# Fitting a helical minibinder to a DUF559 protein

One arginine stands out on this target, a DUF559 domain-containing protein from a Flavobacteriales bacterium. It sits in a loop, within reach of two helices of our 90-residue starting minibinder, at a site that mixes positive charges with aromatic and aliphatic side chains.

Target sequence: MGNYFHGTEMVYDPGKRAFAKELRQRMTRAEVHMWKHALRAGMLKGYGFHRQYPVAGYVADFYCSELSLVIEVDGGIHGIPEQAQHDLVRTKKLEGLGLSVVRFTNERVLFELEQVREELLVLVDRIEKEAGDRSRAIWQDRR

Starting binder: MTEFEEKKEDKTDEQNEKMQPILADTLEEAHEMGVSAEDLNKTLVKMLLFMHKSDDELRAAKNEEELEELYEKNIKDMKKLQDEELKRFQ

Folding the sequences together gives this model.
């Protein structure tokens, strides 16, 4: 039940004085678009997502515990090596804890949402199949 | 989705819009007070989890009257949580 975000994990970055300002503005137009048109109310195969969920020492844009899935929408800064390096470290840490992470650019969410939804459906189908395969193997091993 | 269930989801969006500034103000004020990064993180997590529970409460509302009552209560309680966190640091 959401144990990935408890304890002493650092969620707040004290080196960024603008972090509070980012929280005030964090629901970018793209994030709002994704939430309202792809995720809220179980739109993605009936799964429930949370916004701004603290998980594994980070605040995920969107998180579904049942799928162990983090969805991130970029803040629109592309080609900045520091941002790309931070994203890679974040992704590897989350994946090391068993989470699936997918990222979409603001532009894709705003202007190609149908494709984004199709990619999410494919990803969720894969997660469901992998979970079903693990459950079936466990059941057979109980014998 | 029914008209009422869509109205509930719209209300969670409105609730989120109201609560975000309260969260940001709380962290900004605590930061100005010199609160440690560890304590800022604890407050951030506590307030985010409250926001998530508040959304779940709105989704459980049975009618529009209860939805409005829960919304108003949740906003009031978020401000109360802000006050409690800031007082704790003073």
């Amino acid at each position: 039940m959401g144990n990935y975000f408890h304890g002493t994990e650092m969620v707040y970055d004290p080196g960024k004085r603008a972090f509070a300002k980012e929280l005030r503005q964090r629901m970018t137009r793209a994030e709002v678009h994704m939430w309202k048109h792809a995720l809220r109310a179980g739109m993605l195969k009936g799964y429930g997502f949370h916004r701004q969920y603290p998980v594994a020492g980070y605040v995920a844009d969107f998180y579904c515990s049942e799928l162990s899935l983090v969805i991130e929408v970029d803040g629109g800064i592309h080609g900045i090596p520091e941002q790309a390096q931070h994203d890679l470290v974040r992704t590897k840490k989350l994946e090391g804890l068993g989470l699936s992470v997918v990222r979409f650019t603001n532009e894709r969410v705003l202007f190609e949402l149908e494709q984004v939804r199709e990619e999410l459906l494919v990803l969720v189908d894969r997660i469901e199949k992998e979970a079903g395969d693990r459950s079936r193997a466990i059941w057979q091993d109980r014998r | 989705m029914t008209e009422f269930e869509e109205k509930k989801e719209d209300k969670t969006d409105e609730q989120n819009e109201k609560m975000q500034p309260i969260l940001a103000d709380t962290l900004e004020e605590a930061h100005e007070m010199g609160v440690s990064a560890e304590d800022l993180n604890k407050t951030l997590v506590k307030m985010l989890l409250f926001m998530h529970k508040s959304d779940d409460e709105l989704r459980a509302a049975k009618n529009e009257e209860e939805l409005e009552e829960l919304y108003e209560k949740n906003i009031k309680d978020m401000k109360k949580l802000q006050d409690e966190e800031l007082k704790r640091f003073q």

Every structure and effect here comes from a computer model's assessment of the interface, not from measurement. Each mutant is made from the best design so far, and all mutations are in the binder.

## 1. What do M51I and R59E do together?

On binder helix 2, Met51 grazes the target's Gln52, while Arg59 lies near the like charge of target Arg51.

Result: The pair is computed to be strongly unfavorable and is dropped. Neither new residue holds a steady target contact, and binder Leu48 loses target Gln52. Removing a repulsion sounds attractive, but its effect cannot be separated from that of M51I.

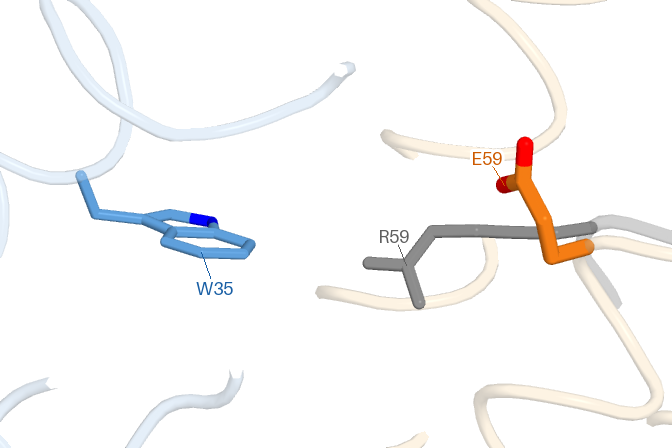
R59E near target Trp35, with the old side chain gray, the new one orange and the target blue. Each close-up shows one of several predicted models, with close polar atoms joined by dashes; only those that persist from model to model count as bonds in the text.

## 2. How does the binder take L27Q and A37P?

Leu27, on helix 1, brushes target Leu23. Ala37, on helix 2, rests against target Pro14.

Result: The predicted effect is sharply negative, and neither mutation stays. The mutant cannot be placed reliably on the target. Proline may disturb the helix, or glutamine may suit a nonpolar spot poorly.

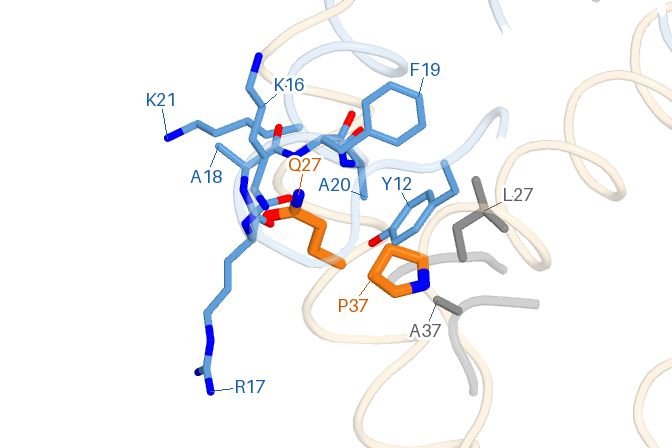
A37P and L27Q laid onto the earlier design's pose, near target residues including Tyr12, Lys16 and Phe19.

## 3. What happens with D13Q?

Asp13, on binder helix 1, forms salt bridges with the target's Arg40 and Arg51, hydrogen-bonds to its Trp35 and touches its Lys36. Glutamine is longer and neutral.

Result: This mutation is predicted to diminish binding greatly, so Asp13 stays. No dependable pose emerges, which suggests that polarity cannot substitute for negative charge beside these arginines.

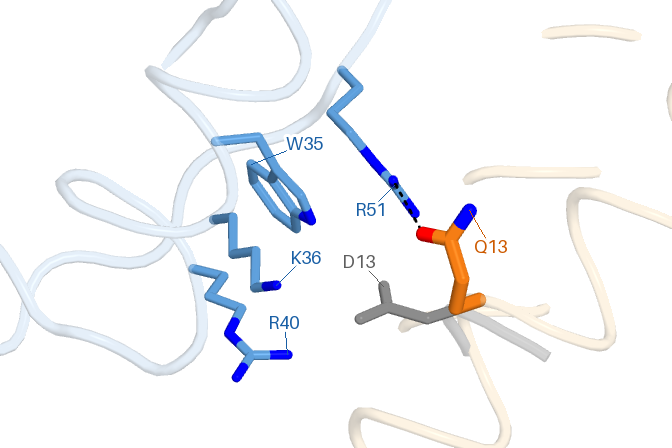
D13Q with target Trp35, Lys36, Arg40 and Arg51.

## 4. What comes of N16W and H31F?

Both sit on helix 1, where Asn16 lies against target Arg51 and His31 only just reaches target Arg17.

Result: The pair is predicted to boost binding and becomes the best design so far. Trp16 contacts target Arg51 and Gln52, while Phe31 skims target Lys16 and Arg17. Binder Thr12 gains a hydrogen bond to target Arg51, although binder Gln20 and Leu48 lose contacts with Gln52. A broad aromatic ring plausibly suits the arginine, but neither mutation can be credited alone.

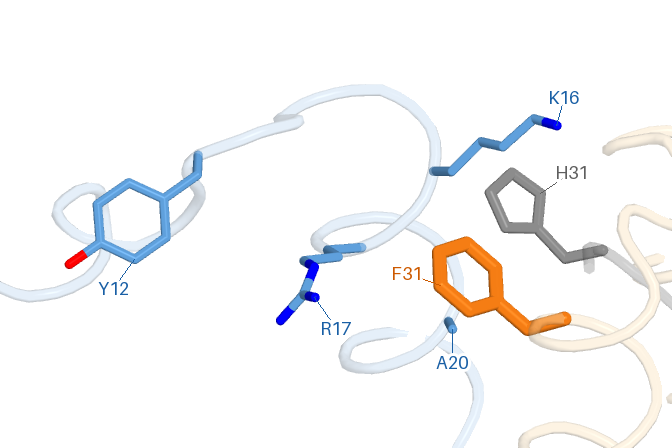
H31F with target Tyr12, Lys16, Arg17 and Ala20.

## 5. How does D10W fare?

Asp10, on helix 1, makes a salt bridge with target Arg40. Tryptophan trades that charge for a large ring.

Result: The trade is computed to be highly unfavorable and is discarded. Trp10 hardly meets Arg40, and two other links disappear: binder Thr12 to target Arg51, and binder Gln20 to target Arg26. The cost may reflect both the lost charge and a wider disturbance along the helix.

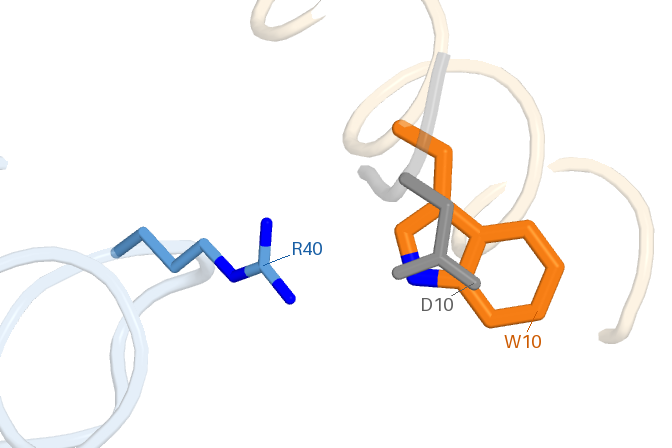
D10W beside target Arg40.

## 6. What follows from D13K and L48T?

Binder Asp13 engages target Trp35, Arg40 and Arg51. Leu48, on helix 2, nestles against target Pro54 and Val59.

Result: The combination is predicted to be very harmful and is left behind. Its pose is uncertain. Lysine could repel the arginines and threonine could weaken the nonpolar contact, but their shares are unknown.

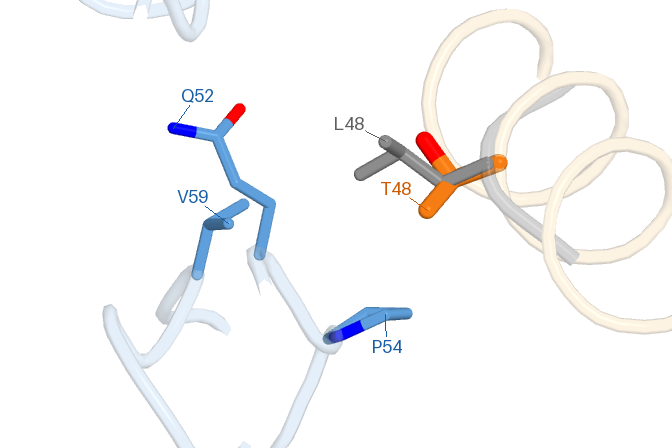
L48T laid onto the earlier design's pose, with target Gln52, Pro54 and Val59.

## 7. What does V45S do?

Val45, on helix 2, touches target Pro54. Serine is smaller and polar.

Result: The predicted effect is negative, and valine remains. Ser45 still reaches Pro54 and adds target Phe5, while binder Arg59 no longer sits close to target Arg51. These contacts do not explain the decline.

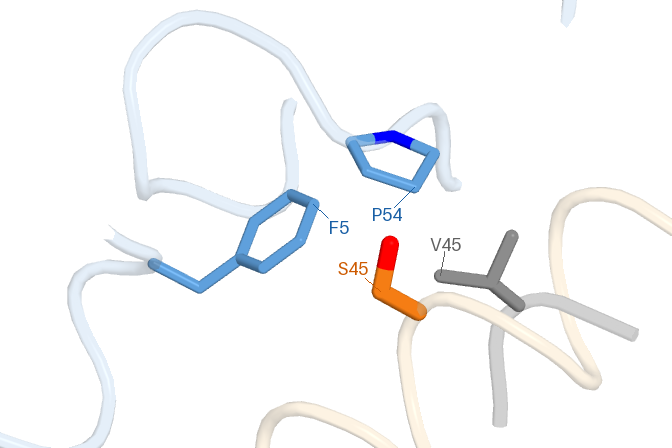
V45S with target Phe5 and Pro54.

## 8. What changes with H52N?

His52, on helix 2, lies against the target's His50 and Tyr53 and hydrogen-bonds to the backbone of its Arg51 and Gln52.

Result: Asparagine is computed to be favorable and joins N16W and H31F in the best design so far. Asn52 keeps those contacts except the bond to Gln52, and binder Asp56 now touches and hydrogen-bonds to target His50. The smaller side chain may let the next helical turn settle against the target loop.

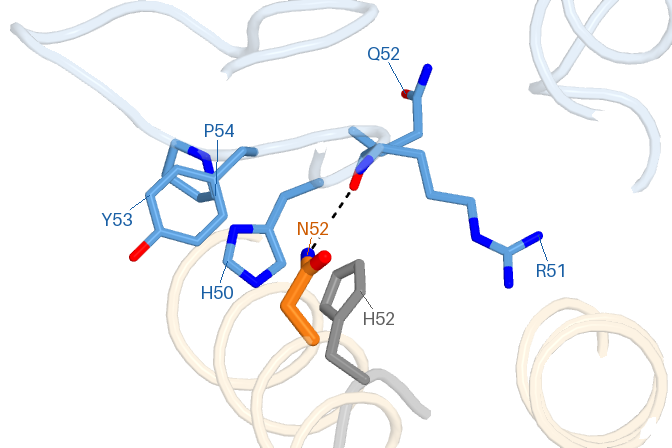
H52N with target His50, Arg51, Gln52, Tyr53 and Pro54.

## 9. What does V45S do alongside Asn52?

In the updated design, binder Val45 contacts target Tyr4 as well as Pro54.

Result: This time serine is predicted to be harmless, though with no gain it is not adopted. Ser45 retains only Pro54. Elsewhere, binder Glu17 forms a salt bridge with target Arg26, and binder Leu48 regains target Gln52, perhaps compensating. A mutation's effect can depend on the design around it.

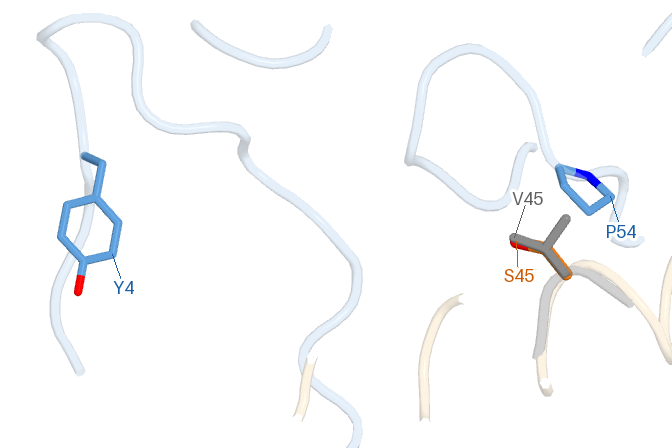
V45S with target Tyr4 and Pro54.

## 10. How do K42R and K79E play out?

Neither Lys42, on binder helix 2, nor Lys79, on helix 3, has a lasting target contact.

Result: Together the mutations are predicted to diminish binding severely, and they are set aside. The model finds no trustworthy pose, and the original contacts offer no explanation.

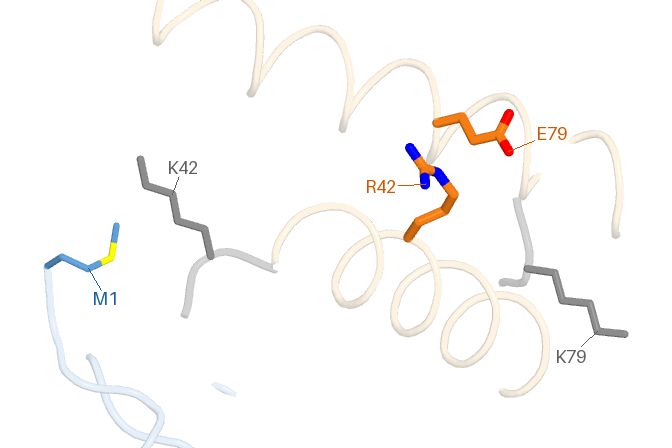
K79E and K42R laid onto the earlier design's pose, with target Met1.

## 11. What is the effect of E65K?

This mutation reverses the charge of Glu65, a helix 3 residue with no regular partner on the target.

Result: The predicted effect is neutral, and Glu65 stays. Lys65 also finds no partner, so the position is probably too remote to matter much.

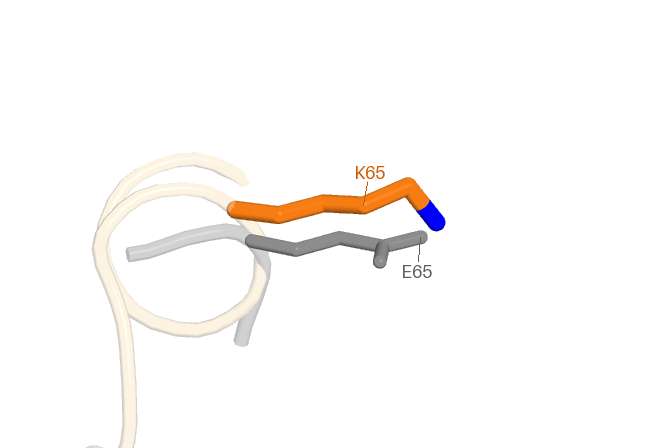
E65K, with no target residue near enough to draw.

## 12. Where do D13E and N41F lead?

Binder Asp13 bonds with target Trp35, Arg40 and Arg51, while Asn41, on helix 2, leans on target Phe5.

Result: The pair is predicted to be harmless but is not carried forward. Glu13 keeps Trp35 and Arg51, and Phe41 meets target Gly57. Binder Gln20, Leu23 and Leu44 all pick up target Gln25. Meanwhile, target Arg40 loses its salt bridges to binder positions 10 and 13, and binder Thr12 loses its bond to Arg51. Retaining an acid at position 13 may be what makes this rearrangement tolerable, although Phe41 could be compensating.

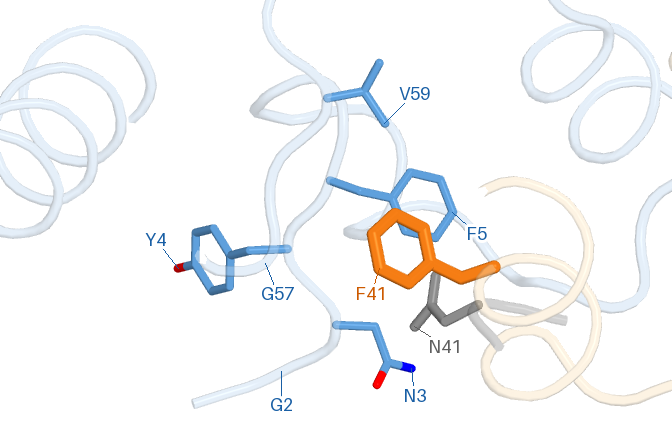
N41F with target residues including Tyr4, Phe5, Gly57 and Val59.

## 13. What about D13F with F31L?

On helix 1, a ring replaces Asp13, the partner of target Trp35, Arg40 and Arg51. Leucine replaces Phe31, which now rests on target Lys16.

Result: This mutant is computed to be very unfavorable and is rejected. Phe13 makes nonpolar contact with target Val32, Trp35 and Lys36, but the salt bridges and hydrogen bond are gone. Leu31 still touches Lys16, so the missing acid is the likelier cause, in line with D13Q.

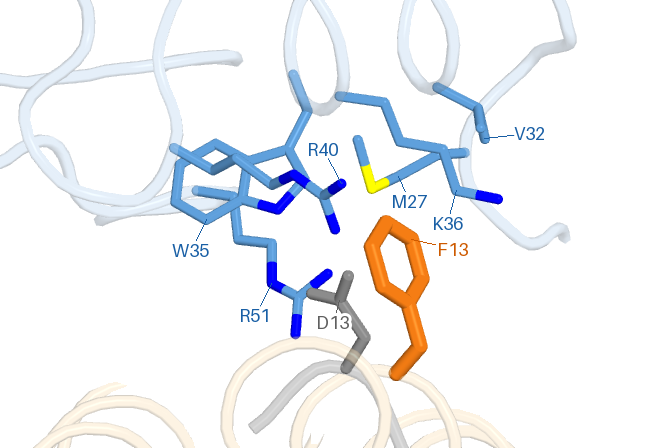
D13F with target residues including Val32, Trp35, Lys36, Arg40 and Arg51.

## 14. What does K42R do alone?

Binder Lys42 has no persistent target contact, and arginine preserves its charge.

Result: Predicted binding is essentially unchanged, so lysine is retained. Arg42 makes no stable contact either. The large loss in mutant 10 therefore seems to come from K79E, alone or in combination with K42R.

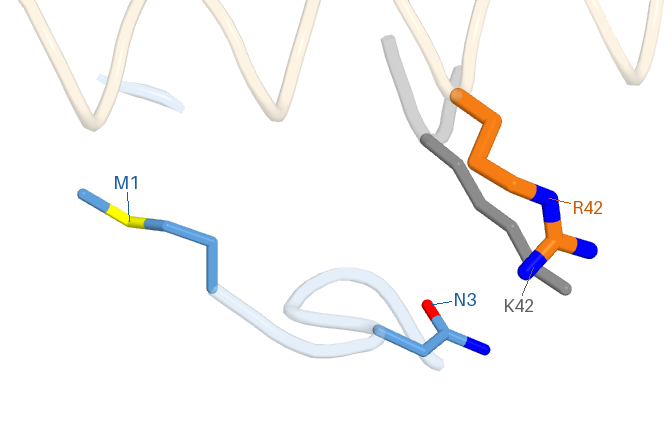
K42R near target Met1 and Asn3.

## 15. How does A37D affect the design?

Ala37, on helix 2, no longer touches the target consistently. Aspartate adds a negative charge there.

Result: The mutation is computed to be neutral and is not kept. Asp37 finds no lasting partner, though binder Leu48 regains target Gln52. The new charge apparently has little to act on.

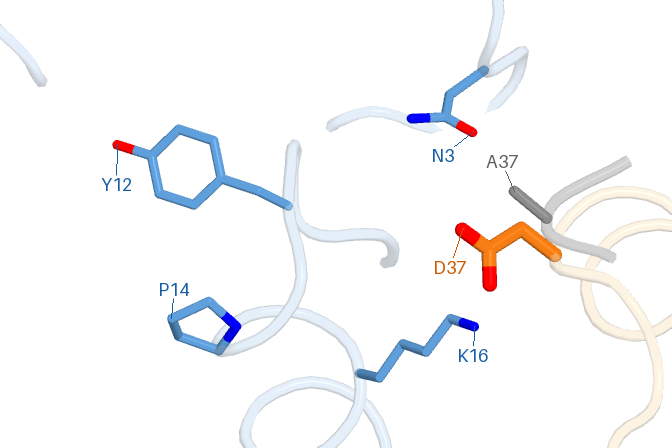
A37D with target Asn3, Tyr12, Pro14 and Lys16.

## 16. What does L44F change?

Leu44, on helix 2, sits against the rings of target Tyr4 and Phe5. Phenylalanine is bulkier and flatter.

Result: The swap is predicted to be harmful, and leucine stays. Phe44 contacts target Leu23 and Val59 instead, while binder Phe31 loses target Lys16. The ring may fit leucine's space poorly despite being similarly hydrophobic.

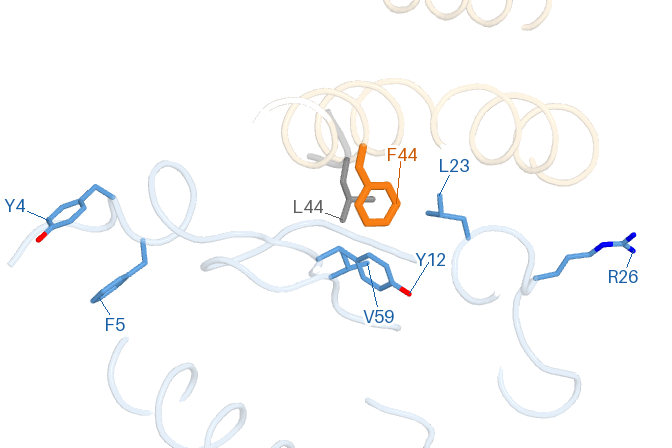
L44F with target residues including Tyr4, Phe5, Leu23 and Val59.

## What this target wants

The best design overall carries N16W, H31F and H52N. It is computed to be far more favorable than the start, and its interface is modelled with confidence.

Final binder: MTEFEEKKEDKTDEQWEKMQPILADTLEEAFEMGVSAEDLNKTLVKMLLFMNKSDDELRAAKNEEELEELYEKNIKDMKKLQDEELKRFQ

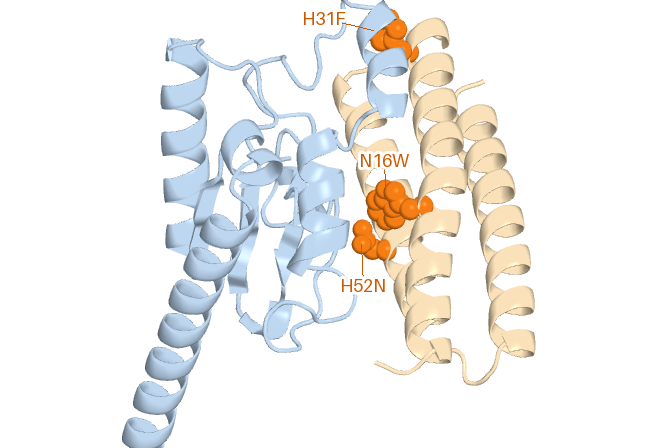
The final complex, with the target pale blue, the binder pale orange and side chains that differ from the start as orange spheres.

On binder helix 1, the predictions favor an acid at position 13, facing target Trp35 and Arg51. Every mutant that removed this charge was computed to be much worse. They also favor aspartate over tryptophan at position 10, and Trp16 and Phe31 as a pair. Binder Asp25 and Glu28 form salt bridges with target Arg24, and binder Asp55 with target Arg51, though these positions were never varied.

On helix 2, the predictions favor a compact asparagine at position 52, bonding to the backbone of target Arg51. Binder Leu44, Val45, Leu48 and Leu49 supply an aliphatic face for target Tyr4, Phe5, Tyr53, Pro54 and Val59. Phenylalanine at 44 is disfavored, and serine at 45 is neutral at best.

The predictions also argue against three pairs: M51I with R59E, L27Q with A37P, and K42R with K79E. The last is a reminder that residues without target contacts are not always free to change.